# Reading a minibinder's interface with FlgN

The starting design is an 88-residue minibinder with three helices, modelled against the flagellar protein FlgN from Stutzerimonas urumqiensis.

Starting binder: MLLKIYKKFKKKLKKLLKKLKKDPSPENIEKISKEINKLFDEYLEKVKEVLKDGNKSFFAAFFKGSFSIDVIAELYKFFYYSQLPKFQ

Target: MSQRDKLLAVIAEDLQQDRDDYRLLERHMEALYGQLLARDCPAIDASNAAIAETVEGLTQRAQRRSKVLGAFGLGATPEAMQRLLGAFAPTRRPTITALWSEVGALAARCQQLNERNGNLLAMHHEILSQLLGRGAQAAVYAPY

Folding the sequences together gives this model.
Amino acid sequence: MSQRDKLLAVIAEDLQQDRDDYRLLERHMEALYGQLLARDCPAIDASNAAIAETVEGLTQRAQRRSKVLGAFGLGATPEAMQRLLGAFAPTRRPTITALWSEVGALAARCQQLNERNGNLLAMHHEILSQLLGRGAQAAVYAPY
Amino acid sequence: MLLKIYKKFKKKLKKLLKKLKKDPSPENIEKISKEINKLFDEYLEKVKEVLKDGNKSFFAAFFKGSFSIDVIAELYKFFYYSQLPKFQ
Repeated sequence: MSQRDKLLAVIAEDLQQDRDDYRLLERHMEALYGQLLARDCPAIDASNAAIAETVEGLTQRAQRRSKVLGAFGLGATPEAMQRLLGAFAPTRRPTITALWSEVGALAARCQQLNERNGNLLAMHHEILSQLLGRGAQAAVYAPY
Repeated sequence: MLLKIYKKFKKKLKKLLKKLKKDPSPENIEKISKEINKLFDEYLEKVKEVLKDGNKSFFAAFFKGSFSIDVIAELYKFFYYSQLPKFQ
């Protein structure tokens, strides 16, 4: 197997893992939302640890993908990724292109879920900060 | 490795919350709150330093989220076991 073929095999394997990990990430983020509303601290801790671990793997594979693009003389742009997908055998291109599209859709979904959890966290942080402020300071700071 | 950075900073966060539990005075609450914010800023800078190129803001947002969740969870534990009457 040529070095080119080995690098393409790594990309294909990594994208399959990315699809699985983004699906897992989605499930953990959906669970976390309910756990935050319930203030279920043990469940929050477990889901958060799983999220951090899953994102670590996704990050490492994204960095590896950038290195592979560089080895093909390509940049780290959407156009460069399309060129890399075109380097696969013609019989494999439809499948790998569909996989890349699915990974992108899952990543965008996880980004939306992260933003939703972030909005909830900001609200909870504000409430907790006001409670701490009442315990720490006279009401003189309350109006603003 | 980002997970190693995350775990290191999570340990530091827990130490700060332990200090808050030992001395919940108004002065210490204000001090620890400022230290948590500083720790958060240091963490995000370290995460961005390790992340390179095109996916930097995308992945940084998830690691920011994970640390934010830890802060909220530790504050819940503080209020449940030291401040809120329904657990007394």

The binder's third helix makes most of the contacts. Its Phe58, Phe59, Phe62 and Phe63 rest on the target's helices, with Phe62 among Leu25, Met29, Val55, Cys110 and Asn114. Farther along, binder Ile69, Ile72, Leu75 and Phe79 follow a strip of target leucines, and Lys77 forms a salt bridge with target Asp45. The binder's first helix lies against target Ala52 and Glu56.

All structures and effects here are computed predictions, not measurements. Each round makes substitutions in the current lead, the best binder so far, and is compared with it.

## Round 1

Q: What happens with F62Y, I69S and F78V?

A: The variant ranks far worse and has no reliable pose. Binder Phe62 gains a hydroxyl in mostly nonpolar surroundings, Ile69 loses the bulk that meets target Leu32 and Leu121, and Phe78, which only grazes target Leu132, shrinks. The first two seem the likelier causes.

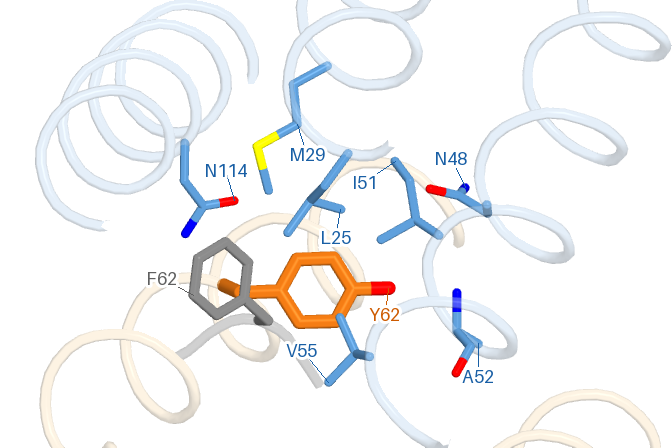
F62Y near target Leu25, Met29, Val55 and Asn114, with the old side chain gray, the new one orange and target residues blue. In every panel, a dashed line is a polar contact in that particular model; the text follows the consensus of the predictions, so the two can differ.

## Round 2

Q: How do Y6F and F62E fare?

A: They are predicted to diminish binding sharply, and the placement becomes uncertain. Y6F removes the hydroxyl from a residue that hydrogen-bonds to target Asn48. F62E puts a charge where a ring meets target Leu25, Met29 and Val55, and burying it would probably be costly.

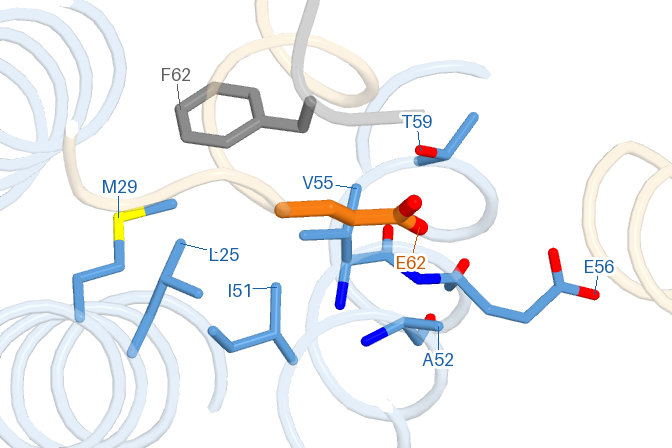
F62E laid onto the earlier pose, near target Leu25, Met29 and Val55.

## Round 3

Q: What do S66P and F79L do?

A: The binder is predicted to bind much more weakly, in a different pose. Its Ser66 hydrogen-bonds to target Asn48 through both backbone and side chain, whereas proline has neither donor and can distort a helix. Binder Leu79 also loses the contacts Phe79 makes with target Leu131 and Leu132.

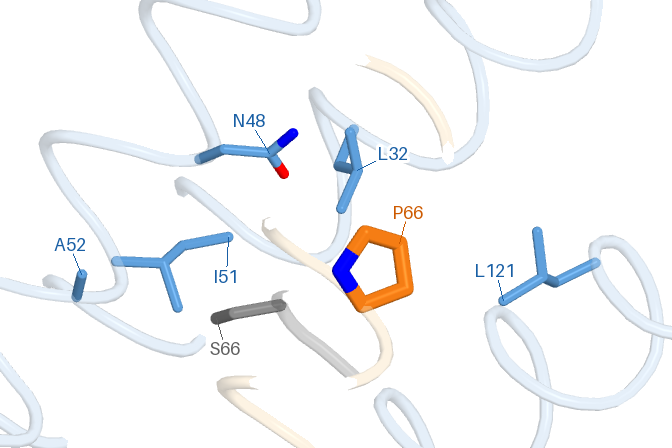
S66P with target Leu32, Asn48, Ile51 and Ala52.

## Round 4

Q: How does the binder respond to F59V and I69V?

A: It ranks far worse, with no dependable pose. Binder Phe59 covers target Leu58, Thr59 and Ala62, while Ile69 meets target Leu32, Asn48 and Leu121. Valine shrinks both, removing much more at position 59, but this round cannot separate their effects.

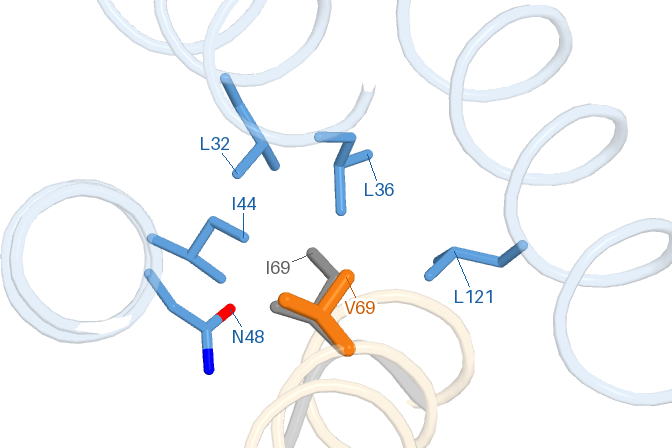
I69V with target Leu32, Asn48 and Leu121.

## Round 5

Q: What follows from P26V, L51W and L75E?

A: The combination is predicted to be very harmful, and no clear pose emerges. Binder Pro26 and Leu51 only brush the target, but Leu75 rests on target Leu128. A carboxylate against that leucine is a plausible cause, though the bulky tryptophan could contribute.

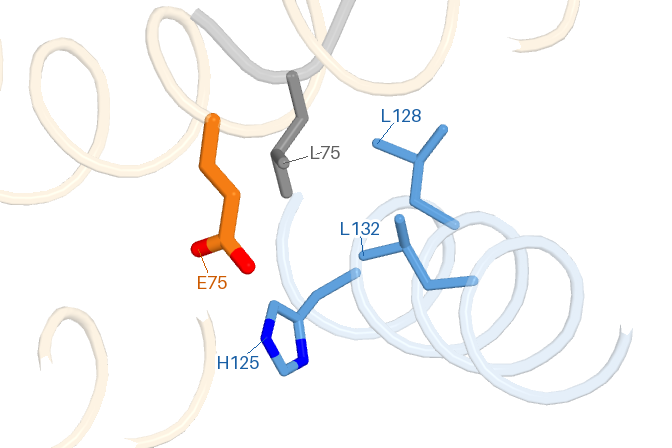
L75E laid onto the earlier pose, near target His125, Leu128 and Leu132.

## Round 6

Q: Where do S66L, S68E and F79V take the design?

A: It is predicted to bind more tightly and becomes the current lead, carrying all three forward. Binder Leu66 keeps the backbone hydrogen bond to target Asn48 and trades serine's side-chain bond for packing against Asn48, Ile51 and Ala52. Binder Glu68 reaches target Tyr141, and Val79 retains target Leu131 and Leu132, although binder Ile29 leaves Leu132. The added packing may explain the gain, but no substitution is isolated.

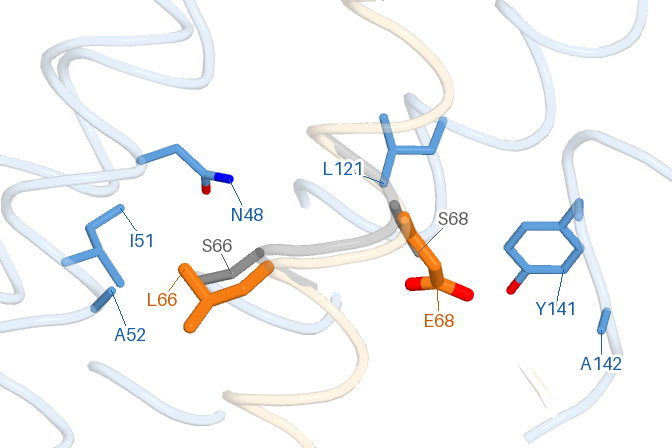
S66L and S68E with target Asn48, Ile51, Ala52 and Tyr141.

## Round 7

Q: What is the effect of K64M and L66K?

A: They are expected to reduce affinity greatly, leaving the pose unresolved. Binder Lys64 lies against target Tyr144, and methionine removes its charge. L66K brings a charge to the contact with target Ile51 and Ala52, which probably suits leucine better.

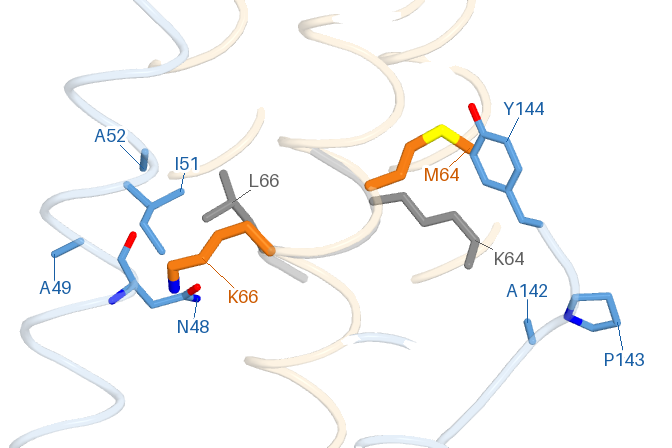
L66K and K64M laid onto the earlier pose, near target Ile51, Ala52 and Tyr144.

## Round 8

Q: How do P26Y, F58W and D70L turn out?

A: This variant ranks far worse and cannot be placed with confidence. Binder Pro26 is peripheral, but tryptophan may crowd the space Phe58 occupies beside target Tyr22, Ala107 and Gln111. D70L removes a negative charge near target Asp45, yet also gives up a side chain that can hydrogen-bond to Asn48.

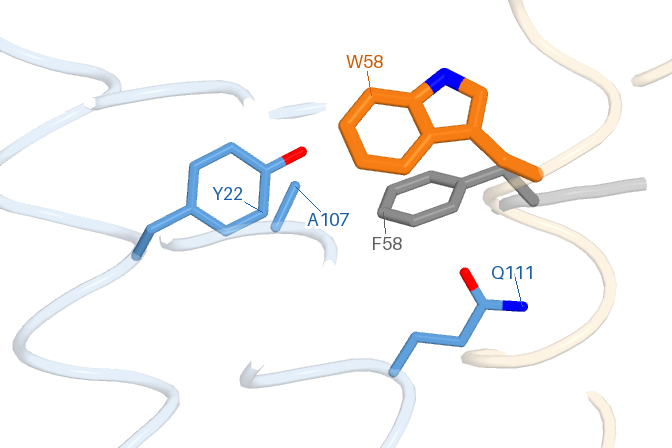
F58W with target Tyr22, Ala107 and Gln111.

## Round 9

Q: What comes of F62Y together with I69Y?

A: Binding is predicted to be much weaker. Binder Tyr62 keeps phenylalanine's neighbors and hydrogen-bonds to the backbone of target Gln111, while Tyr69 adds a bond to target Asn114. However, binder Tyr6 and Leu66 lose their hydrogen bonds to target Asn48. The larger side chains may disturb the fit more than their new bonds repay.

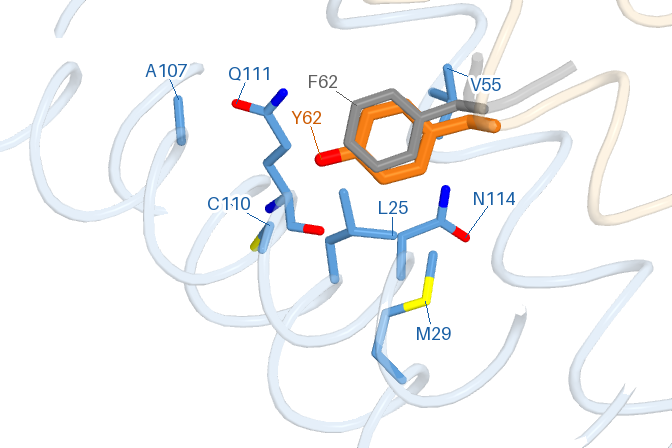
F62Y with target Leu25, Met29, Gln111 and Asn114.

## Round 10

Q: What happens with L2G, S33A and F59Y?

A: They are predicted to be harmless, with no gain, so the lead stays. Although the pose shifts, binder Tyr59 covers target Leu58, Thr59 and Ala62 as phenylalanine does. Binder Gly2 loses its packing on target Thr59, which binder Met1 picks up, but keeps the backbone bond to target Glu56. Binder Ala33 just grazes target Leu128.

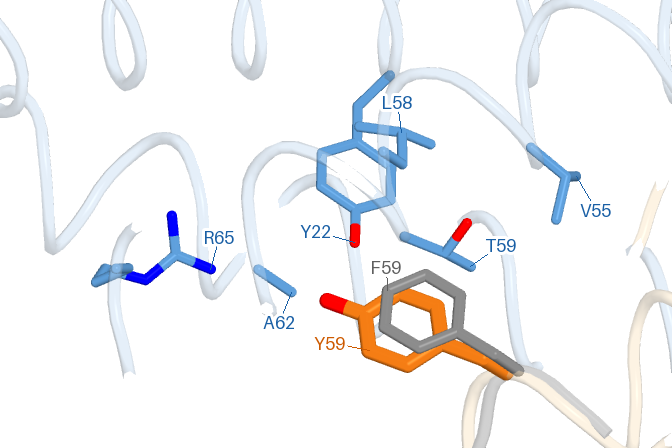
F59Y with target Leu58, Thr59 and Ala62.

## Round 11

Q: How do F59M and E68M compare with the lead?

A: They rank far worse. Binder Met59 holds target Leu58 and Thr59 but misses Ala62, and Met68 meets target Tyr144 instead of Tyr141. Position 59 may need a flat ring, although these modest contact changes hardly explain so large a drop.

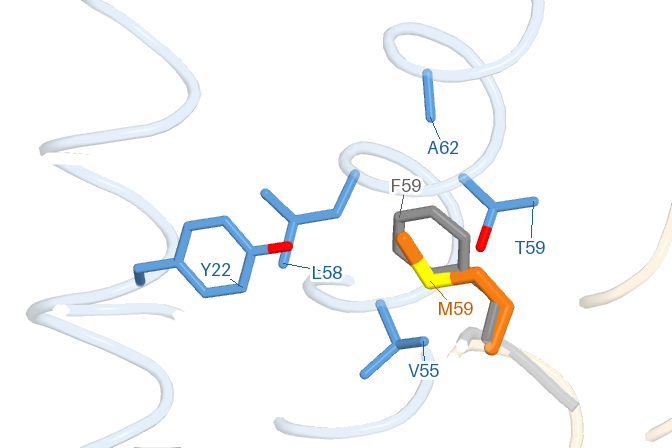
F59M with target Leu58, Thr59 and Ala62.

## Round 12

Q: What do F62L and V71L do?

A: They are predicted to diminish binding greatly. Binder Leu62 retains target Val55 and Asn114 but loses Leu25, Met29 and Cys110, suggesting that leucine underfills this pocket. The pose shifts, binder position 71 moves from target Val140 to Leu132, and binder Ala61 loses its backbone bond to target Asn114.

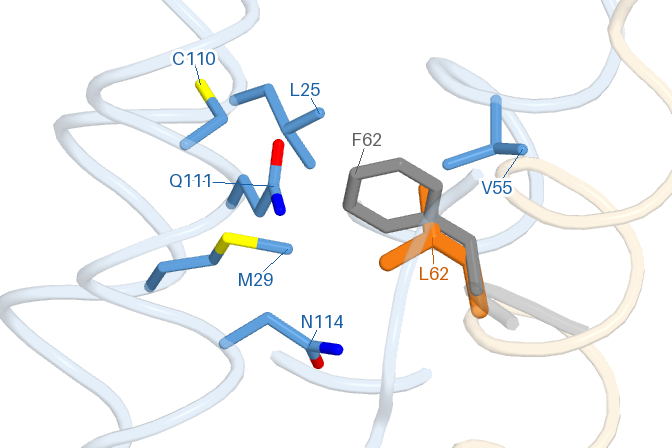
F62L with target Leu25, Met29, Val55 and Cys110.

## Round 13

Q: How does the design fare with F59D, Y76K and F78Y?

A: A steep loss of affinity is expected, and no trustworthy pose remains. F59D puts a charge on the patch around target Leu58. Y76K replaces a ring that meets target His124 and Leu128 with a positive charge near Arg39, while F78Y adds a hydroxyl by target Leu132. Any of these could contribute.

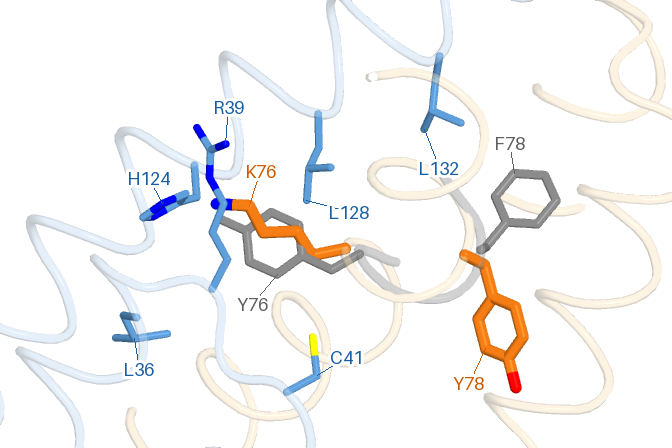
Y76K and F78Y with target Arg39, His124, Leu128 and Leu132.

## Round 14

Q: What follows from P26L and F78V?

A: The variant ranks about the same, and the lead is unchanged. Binder Pro26 only skims target Arg134, and Phe78 rests on target Leu132. Neither replacement makes a steady contact, but binder Ile29 regains Leu132, perhaps compensating. This makes F78V a less likely cause of the drop in round 1.

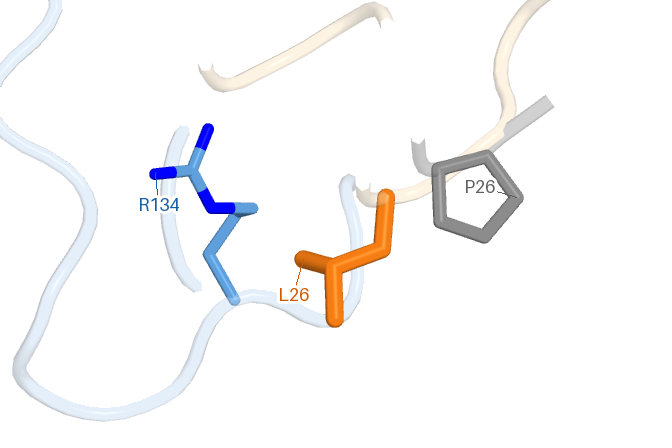
P26L with target Arg134.

## Round 15

Q: What is the effect of I69V and I72V?

A: They are expected to enhance affinity, and both enter the current lead. Binder Val69 keeps target Leu32, Asn48 and Leu121. Binder Val72 keeps target Leu121 and His125 but releases His124 and Leu128, while binder Pro26 gains target Ala136. Smaller side chains may let the helix settle better, though the contacts give no clear reason. In hindsight, F59V is the stronger suspect in round 4.

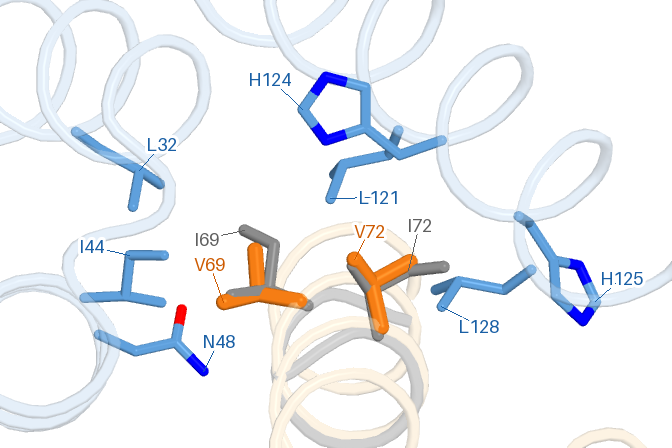
I72V and I69V with target Leu32, Asn48, Leu121 and His125.

## Round 16

Q: How do Y76I and Y80K turn out?

A: They are predicted to be harmless but no improvement, and are not kept. Binder Ile76 loses tyrosine's hydrogen bonds to target Arg39 and His124 but packs against Arg39, Cys41 and Leu128. Binder Lys80 bonds to the backbone of target Arg39, which Tyr80 merely brushes, possibly offsetting the loss.

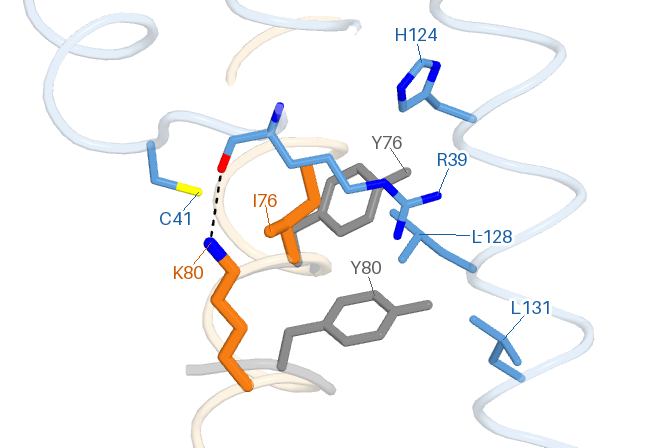
Y76I and Y80K with target Arg39, Cys41, His124 and Leu128.

## Round 17

Q: What comes of V71I and K77E?

A: The binder is predicted to bind more weakly. Its position 71 only grazes target His125 with either side chain. Binder Glu77, however, loses lysine's salt bridge to target Asp45 and its packing on Cys41, so the charge reversal is the likelier cause.

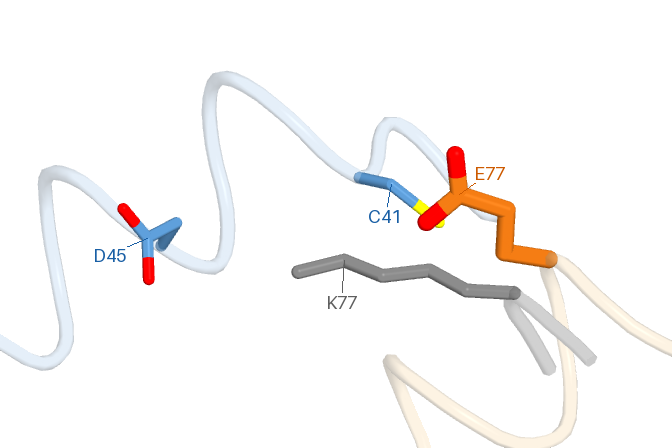
K77E with target Cys41 and Asp45.

## Round 18

Q: What happens with D53N, F62L and V69A?

A: The result ranks far worse. Binder Leu62 again loses target Leu25, Met29 and Cys110, while Ala69 keeps only target Leu121. Binder Asn53 drops aspartate's slight contacts, and Tyr6 loses its bond to target Asn48. Underfilling two nonpolar sites probably accounts for most of the decline.

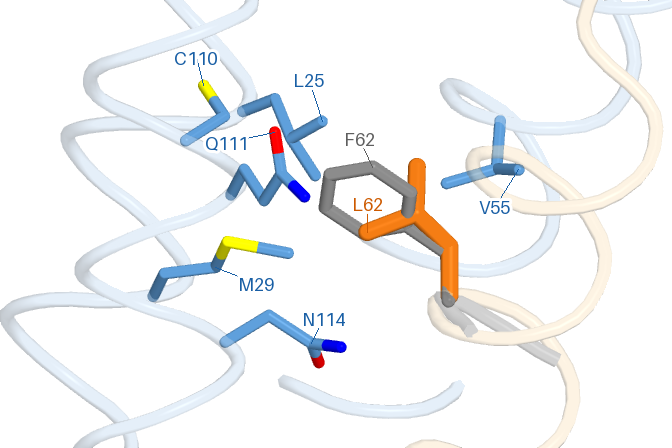
F62L with target Leu25, Met29, Val55 and Cys110.

## What this target wants from a binder

The best design is the lead from round 15, carrying S66L, S68E, I69V, I72V and F79V. It ranks better than the start, and its interface is predicted with confidence.

Final binder: MLLKIYKKFKKKLKKLLKKLKKDPSPENIEKISKEINKLFDEYLEKVKEVLKDGNKSFFAAFFKGLFEVDVVAELYKFVYYSQLPKFQ

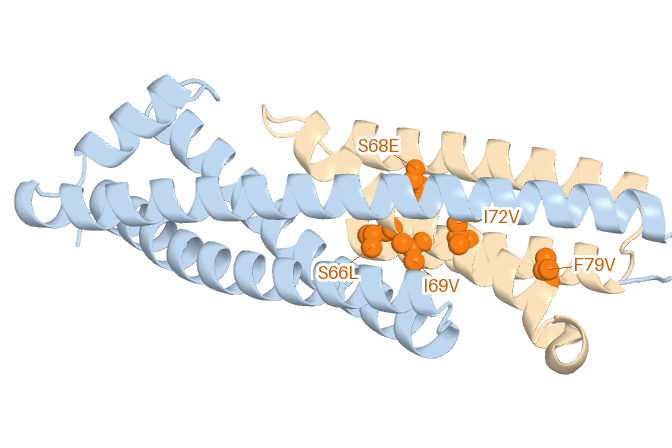
The final complex, with the target pale blue, the binder pale orange and side chains that differ from the start as orange spheres.

The predictions favor aromatic rings early in the binder's third helix: phenylalanine at 62 in the pocket by target Leu25 and Met29, phenylalanine at 58, and phenylalanine or tyrosine at 59 over target Leu58. Every variant replacing Phe62 ranks far worse, though each carries other substitutions too.

Farther along, they favor aliphatic side chains: leucine at binder position 66 against target Ile51 and Ala52, valines at 69 and 72 against target Leu121, and Leu75 and Val79 along target Leu128 and Leu132. The favored polar contacts are hydrogen bonds to target Asn48, backbone bonds to target Glu56 and Asn114, and the salt bridge from binder Lys77 to target Asp45. Binder positions 2, 26, 76 and 78 appear more forgiving.

The predictions argue against charges at binder positions 59, 62, 66 and 75, proline at 66, tyrosine or very small side chains at 69, and an acid at 77. On this surface, a close nonpolar fit seems to matter more than extra hydrogen bonds.